# Side-chain changes in a minibinder against a proline-tRNA ligase domain

The target is proline-tRNA ligase class II C-terminal domain-containing protein.

Target sequence: MTIARRDTSERYVVKEEKVVETVQQLLEAIQNNLFNKAKKFLEGMITPVKTYEEFKQVLKEKGGFIKASWCGSRECEEKIKEETSATIRLIPFEREEPFSNCIYCGREAKEVVYFAKSY

Starting binder sequence: QNYFRRAAALIEEIFRLARKGGDKKRMRELFKELREAMKEMRRNGEKEDYEFLEPFFLLADMLAA

Folding the sequences together gives this model.
């Protein structure tokens, strides 16, 4: 602590800055812990799939979120919705490298997205 | 236009409603607003805020389902 005494006032100001800094660090640590707990819980709810048969089977038997490669076509999203009731729920901020062709049409995928049943 | 604050507030309200035996219709309405806020953060390039909220967004989606 570089408490420079300009009497009690200056010392208290420096001390308050250290307390504020410490509280900010604690709040960041709490936020990180909550984030990690949420991600860990979700790990069991997210199933990556490479084929439309897997997609349908996971929705039927397990449910939850499905991580799949998609060509970017709304037509494919609409057909998946018509056939399975699933829609895209989230598109990750960073484009993930597709790990299969489009889950529905089999053409080149452009994105990796999360599907779940729509109610 | 602070989409992060809006999205965080919507997530909190969805969680609050779910804890009280939740009005599903209200939660789904709030979730639609949350989706739009998330889309805007992505469009605006707000990477860190978007990625921080992703797991909470998915949890809110499950609760509103």
């Amino acid at each position: 602590m570089t408490i420079a005494r300009r009497d009690t006032s200056e010392r208290y100001v420096v001390k308050e800055e250290k307390v504020v800094e410490t509280v900010q660090q604690l709040l960041e640590a709490i936020q990180n812990n909550l984030f990690n707990k949420a991600k860990k819980f979700l790990e069991g709810m997210i199933t990556p799939v490479k084929t439309y048969e897997e997609f349908k089977q996971v929705l039927k038997e397990k449910g939850g979120f499905i991580k799949a490669s998609w060509c970017g076509s709304r037509e494919c999203e609409e057909k998946i919705k018509e056939e399975t009731s699933a829609t895209i729920r989230l598109i990750p901020f960073e484009r993930e490298e597709p790990f299969s062709n489009c889950i529905y049409c089999g053409r080149e995928a452009k994105e990796v997205v999360y599907f779940a049943k729509s109610y | 236009q602070n989409y992060f604050r809006r999205a965080a507030a919507l997530i909190e309200e969805i969680f609050r409603l779910a804890r009280k035996g939740g009005d599903k219709k209200r939660m789904r309405e709030l979730f639609k607003e949350l989706r739009e806020a998330m889309k805007e953060m992505r469009r605006n390039g707000e990477k860190e805020d978007y990625e921080f909220l992703e797991p909470f967004f998915l949890l809110a989606d499950m609760l509103a389902a």

All structures and outcomes described here are computed predictions, and none has been measured.

## Binder helices 3 and 1

Round 1 tests F57E in helix 3 of the binder. For binding to the target, this change is predicted to be strongly detrimental. In the starting design, F57 rests against L90 on a target strand, whereas the glutamate variant cannot be placed on the target with confidence. A charged carboxylate is presumably a poor substitute for an aromatic ring beside a leucine. The starting design remains the running best.

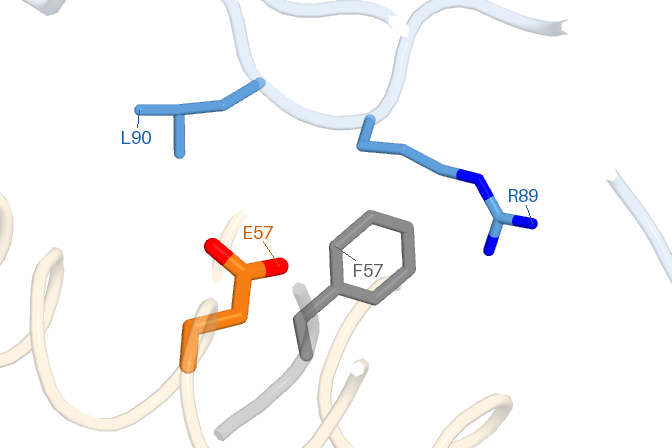
F57E beside target R89 and L90, with the old side chain in gray, the new one in orange and target residues in blue. Throughout, dashed lines are the polar contacts of just the one model drawn; the discussion ignores those that don't recur across predictions.

Round 2 makes L59A, also in helix 3. Predicted binding, given this change, drops. Binder L59 lies against A38, F41 and L42, a nonpolar patch on a target helix. The alanine variant yields no reliable arrangement of the complex, so its contacts are unknown, but a methyl group is probably too short to cover the patch. The change is discarded.

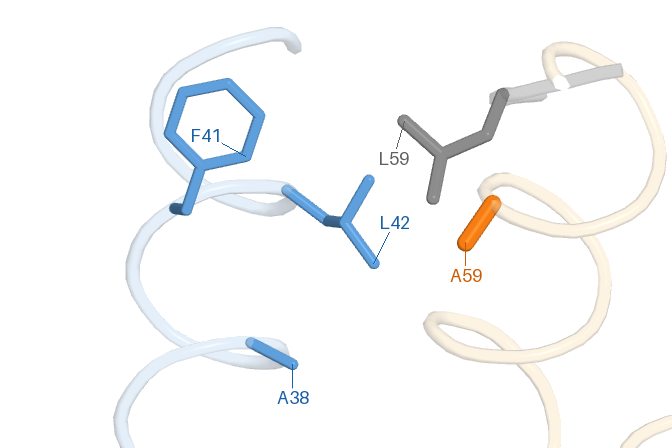
L59A with target A38, F41 and L42.

Round 3 tries F57D. If this change is made, binding to the target is expected to be much poorer. The ring that meets target L90 is removed, and the binder's placement again becomes uncertain. Both acidic replacements fare badly, which suggests a need for nonpolar surface here, although they do not separate the loss of the ring from the addition of charge. F57 stays.

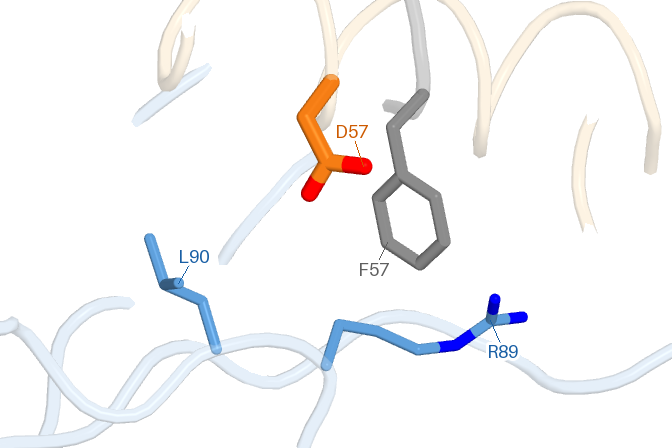
F57D next to target R89 and L90.

Round 4 introduces A8I in helix 1. For binding to the target, it is predicted to be beneficial. Neither residue makes a persistent target contact. Elsewhere, binder R28 comes against target Y119, binder R42 gains a hydrogen bond to the backbone of target I91, and binder E54 meets target P92, while binder K47 stops resting on target E94. The larger side chain may act indirectly, by adjusting how the binder's helices fit together. The A8I design becomes the running best.

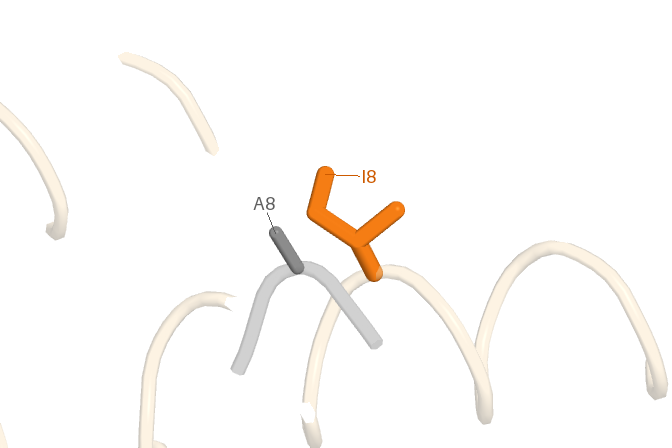
A8I, with no target residue near enough to be drawn.

Round 5 makes L59I on that design. Modelled binding, given this change, rises. Isoleucine touches the same target residues as leucine, namely A38, F41 and L42, so the contacts alone do not explain the gain. The two side chains are equal in size but branch differently, and isoleucine may simply match the surface better. L59I is carried forward with A8I.

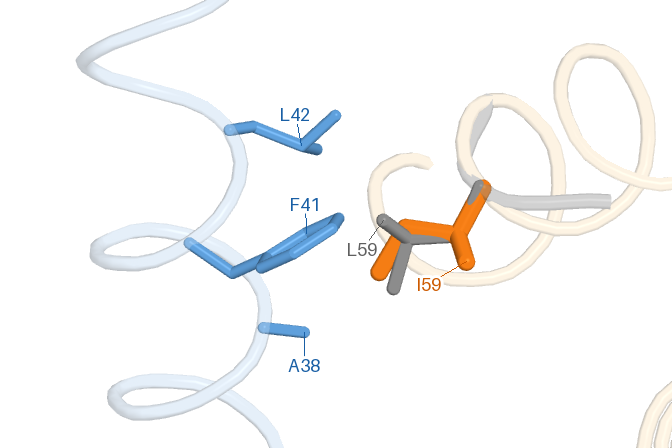
L59I against target A38, F41 and L42.

Round 6 tests F56Y in helix 3. If it is made, binding is predicted to be far poorer. Binder F56 sits against target L34, F35 and A38, but tyrosine keeps only F35, and the binder shifts. Binder F52 loses target F35, and binder P55 loses target F35 and A38, although binder E51 gains a hydrogen bond to the backbone of target E94. The added hydroxyl seems to find neither room nor a partner in this nonpolar site. F56 is retained.

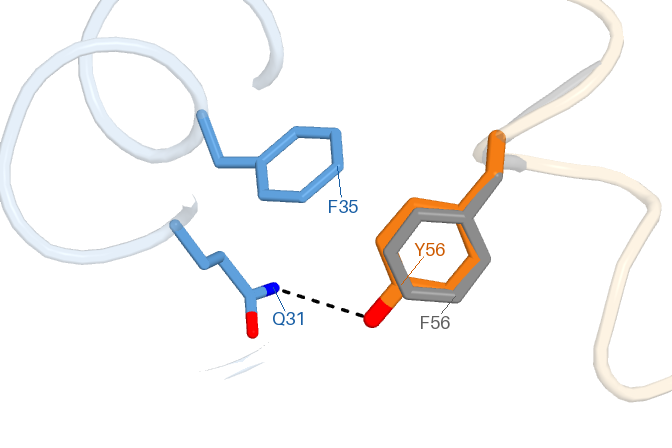
F56Y near target Q31 and F35, with the old binder laid onto the new pose.

## Around the target's I91–E94 loop

Round 7 makes R42Q in binder helix 2. For binding to the target, the change is computed to be detrimental. In the running best, R42 hydrogen-bonds to the backbone of target I91 and P92 and lies along I91 and F93. Glutamine keeps only the F93 contact. Arginine's long chain and guanidinium group probably reach backbone carbonyls that the shorter amide cannot, and the change is not kept.

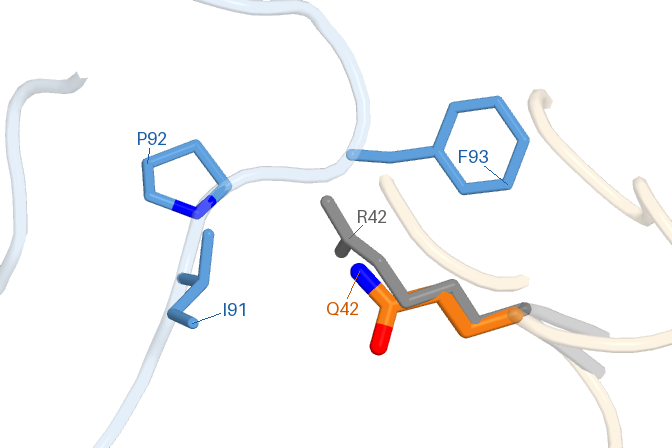
R42Q beside target I91, P92 and F93.

Round 8 combines E46D/E54N, in a binder loop and helix 3 respectively. Predicted binding, given this pair, drops sharply. Binder position 46 only grazes target F93 with either side chain. Binder E54 contacts target L90 and P92 and hydrogen-bonds to the F93 backbone, whereas N54 retains just L90. Binder R42 also loses its hydrogen bonds to the target loop. The contacts point toward E54N as the more costly change, but neither is tested alone. Both are discarded.

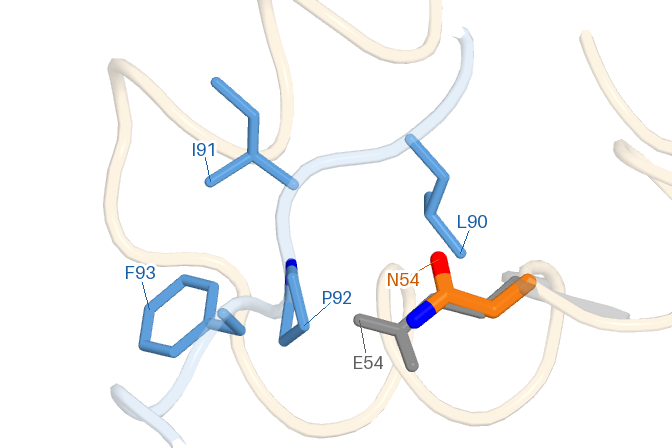
E54N with target L90, I91, P92 and F93.

Round 9 pairs E51Q/L63N, both in helix 3. If these changes are made, binding is expected to be better. Binder E51 holds a negative charge close to target E94, while the neutral Q51 lightly brushes target F35, F93 and E94. Binder position 63 has no lasting target contact before or after, and binder Y50 loses its hydrogen bond to the backbone of target I91. Relief of charge repulsion is a plausible explanation, though the credit belongs to the pair. Both join the running best.

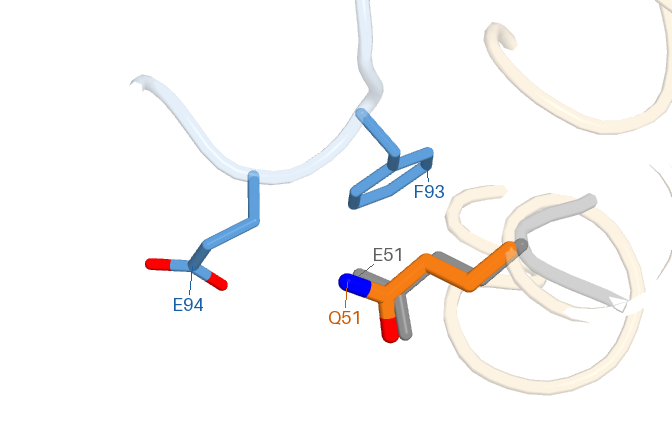
E51Q near target F93 and E94.

## Binder helix 2 and the length of helix 3

Round 10 tests M27K in helix 2. For binding to the target, it is predicted to be neutral. Neither methionine nor lysine engages the target steadily, and the only difference noted elsewhere is that binder K47 settles against target E94 again. The result fits a position lying outside the interface. The running best keeps M27.

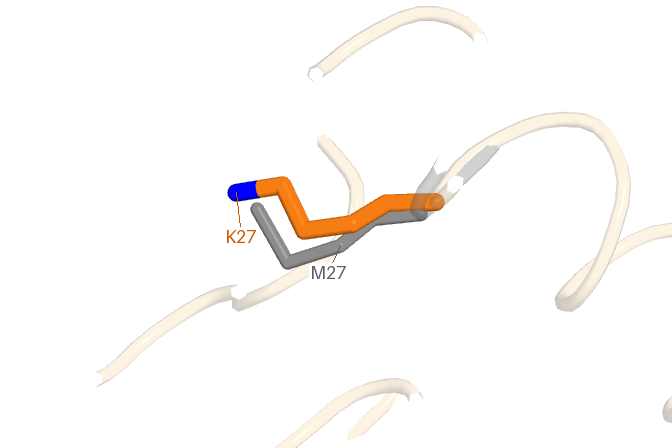
M27K, with no target residue close enough to appear.

Round 11 makes F56M. Computed binding, given this change, drops. Methionine reaches target L34 but gives up the contacts that phenylalanine makes with F35 and A38. Nonpolar character alone therefore seems insufficient. Together with the tyrosine variant, this suggests that the site prefers a broad, flat ring without a polar tip. F56 stays.

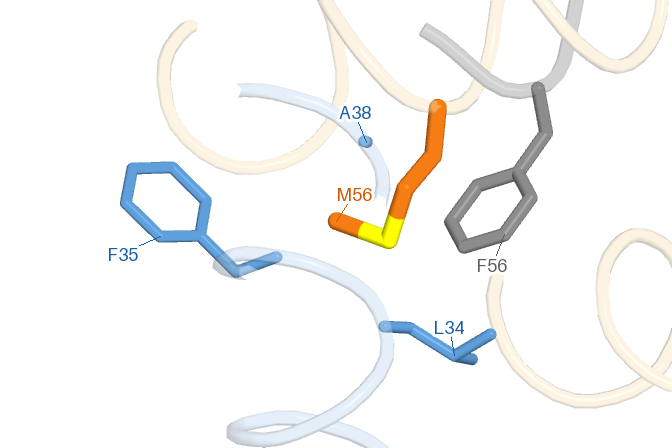
F56M against target L34, F35 and A38.

Round 12 tries D61F, toward the end of helix 3. If it is made, binding is predicted to be much poorer. Binder D61 forms a salt bridge with R89 on a target strand. Phenylalanine instead lies against target F65, R89 and A116. The wider contact apparently cannot make up for depriving the arginine of its negative partner, and the change is dropped.

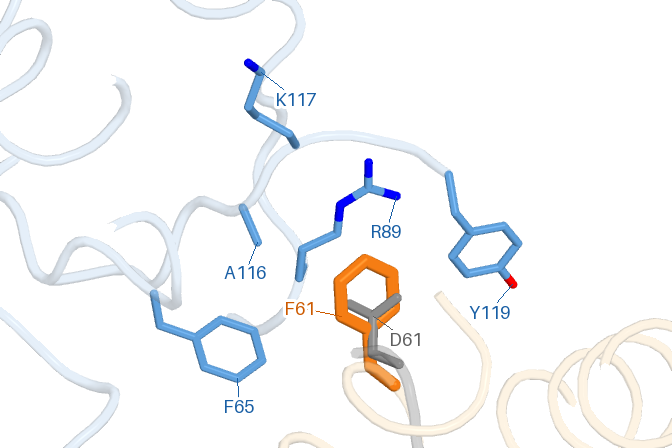
D61F among target F65, R89, A116, K117 and Y119.

Round 13 combines R42N/F56L, in helices 2 and 3. For binding to the target, the pair is predicted to be highly detrimental. It removes both the arginine that bonds to the backbone of target I91 and P92 and the ring that covers target L34, F35 and A38. The resulting complex is too uncertain for new contacts to be read. Earlier replacements at each position make either change a plausible contributor, and neither is kept.

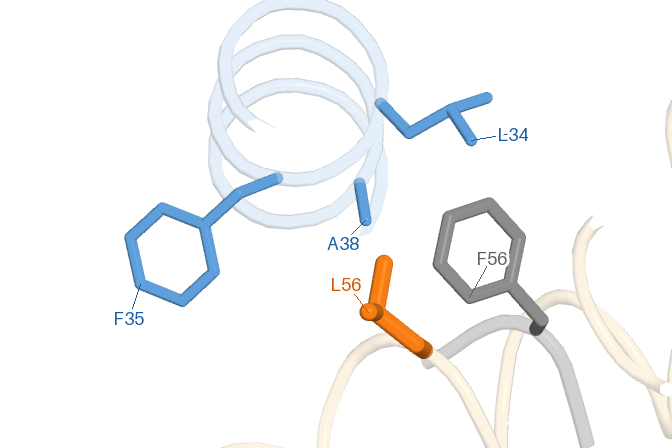
F56L with target L34, F35 and A38.

Round 14 makes I59L, restoring the starting residue. Predicted binding, given this reversal, drops. Target A38, F41 and L42 remain in contact with either side chain, so the contacts again offer no explanation. The result agrees with round 5 and shows that the modelled preference for isoleucine persists after E51Q/L63N. I59 is retained.

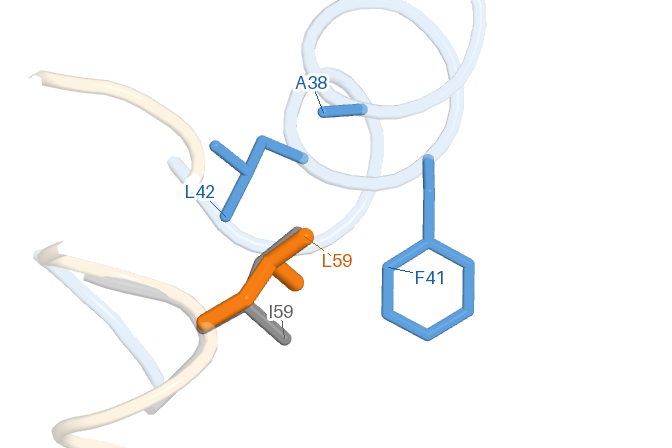
I59L beside target A38, F41 and L42.

Round 15 tests A65R at the binder's C-terminus. If it is made, binding is expected to be comparable. Alanine touches target Y119, whereas arginine hydrogen-bonds to the backbone of target K117 and brings its positive charge near target R89. Binder Y50 regains its bond to the backbone of target I91, and binder D61 adds a packing contact with R89. These gains may be offset by repulsion and the lost Y119 contact. The running best keeps A65.

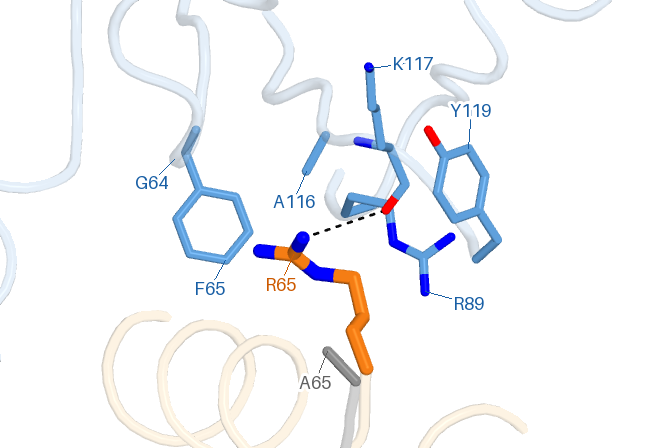
A65R with target G64, F65, R89, A116, K117 and Y119.

Round 16 pairs F52H/E54I in helix 3. For binding to the target, the combination is computed to be strongly detrimental. Binder F52 normally lies against target Q31 and F35, while binder E54 meets target L90 and P92 and bonds to the F93 backbone. No dependable placement emerges for the variant. Histidine is more polar than phenylalanine, and an isoleucine side chain cannot hydrogen-bond, so either could be responsible. Both are discarded.

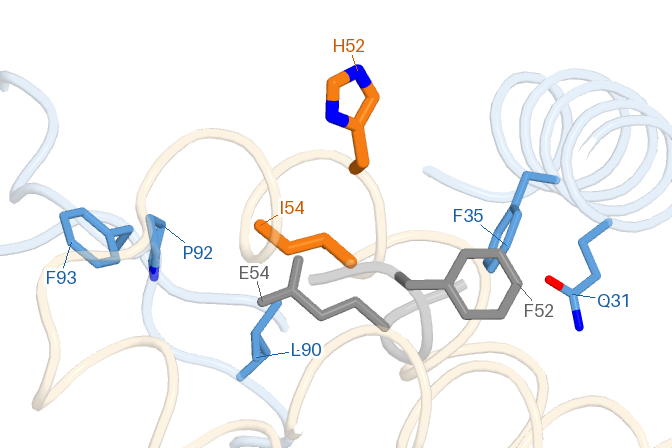
F52H/E54I with target Q31, F35, L90, P92 and F93.

## The target strands around F65 and R89

Round 17 makes D61Y. Modelled binding, given this change, drops steeply. Tyrosine contacts target F65, R89 and A116 and hydrogen-bonds to R89 and the K117 backbone, and binder Y50 recovers its bond to the backbone of target I91. As with phenylalanine, however, the salt bridge to R89 is gone. Both variants suggest that a small, negatively charged residue is worth more here than a bulky one with added contacts. D61 stays.

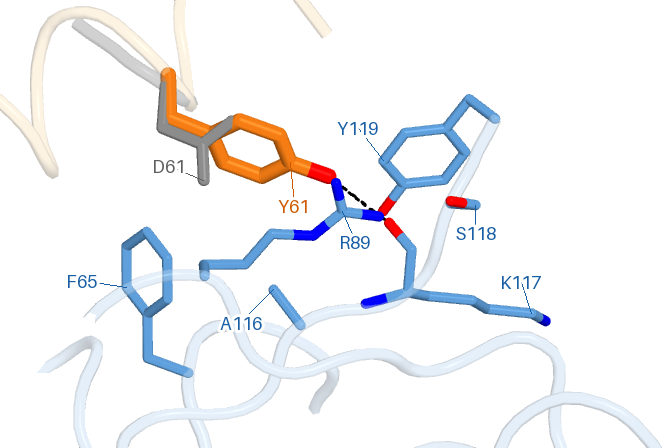
D61Y among target F65, R89, A116, K117, S118 and Y119.

Round 18 tests F31M in helix 2. If it is made, binding is predicted to be better. Phenylalanine only skims target R89, and methionine makes a similarly faint contact with target Y119. Elsewhere, binder R28 comes against Y119, binder D61 nestles against R89, and binder Y50 hydrogen-bonds to the backbone of target I91. The flexible methionine may let other residues settle, although similar gains in round 15 bring no net benefit. F31M enters the running best.

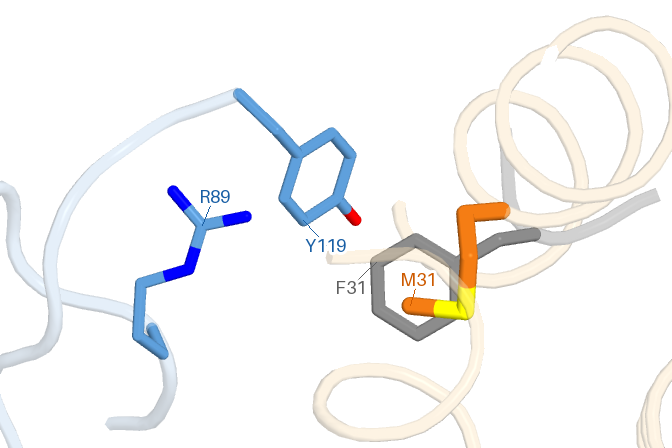
F31M near target R89 and Y119.

Round 19 makes L58A in helix 3. For binding to the target, it is predicted to be severely detrimental. Binder L58 spans L42 on the target helix and F65, L90 and Y114 on the strands, while alanine reaches only L42 and F65. Binder R42 also loses its bond to the backbone of target I91, and binder Y50 and E54 part from target L90 and P92 respectively. Leucine probably acts as an anchor that holds neighboring contacts in place, and it is retained.

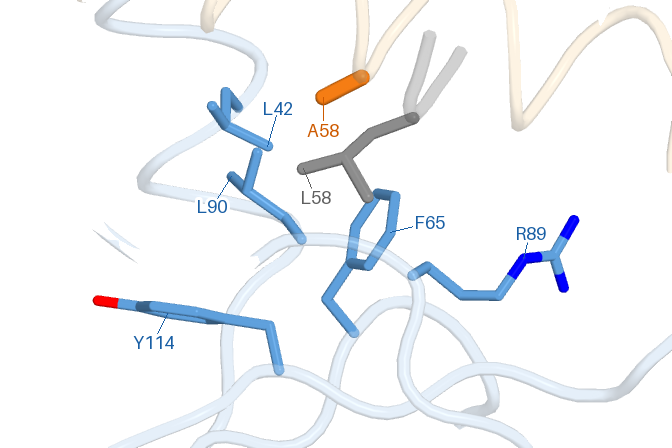
L58A with target L42, F65, R89, L90 and Y114.

## The interface as a whole

The best design overall carries A8I/F31M/E51Q/L59I/L63N. It is predicted to bind far better than the starting design, and its interface is modelled with confidence.

Final binder sequence: QNYFRRAIALIEEIFRLARKGGDKKRMRELMKELREAMKEMRRNGEKEDYQFLEPFFLIADMNAA

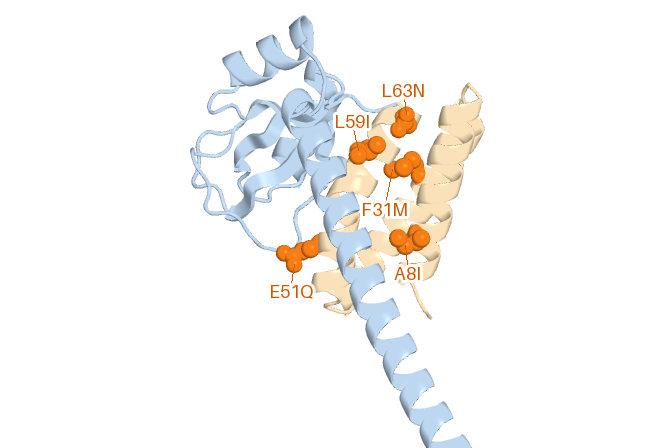
The final complex, with the target in pale blue, the binder in pale orange and side chains that differ from the start as orange spheres.

The predictions favor a binder whose helix 3 presents substantial nonpolar side chains. Binder L58 bridges the target's helix and strands, and binder F57 covers target L90. At position 56, phenylalanine suits target L34, F35 and A38 better than tyrosine or methionine does. At position 59, isoleucine suits target A38, F41 and L42 better than leucine, which in turn outperforms alanine. Binder F52, P55 and M62 extend this face, though none is tested alone.

Around that core, the predictions favor specific polar partners: aspartate at binder position 61 for target R89, and arginine at 42 for the backbone of target I91 and P92. Evidence from paired changes also supports glutamate at 54 for the target F93 backbone, and a neutral glutamine at 51, which hydrogen-bonds to target E94 in the final model. Isoleucine at 8 and methionine at 31 appear to help indirectly. The changes to avoid, by these predictions, are acids at binder position 57, alanine at 58 or 59, a hydroxyl or loss of the ring at 56, a shorter amide at 42, and aromatic bulk in place of the salt bridge at 61.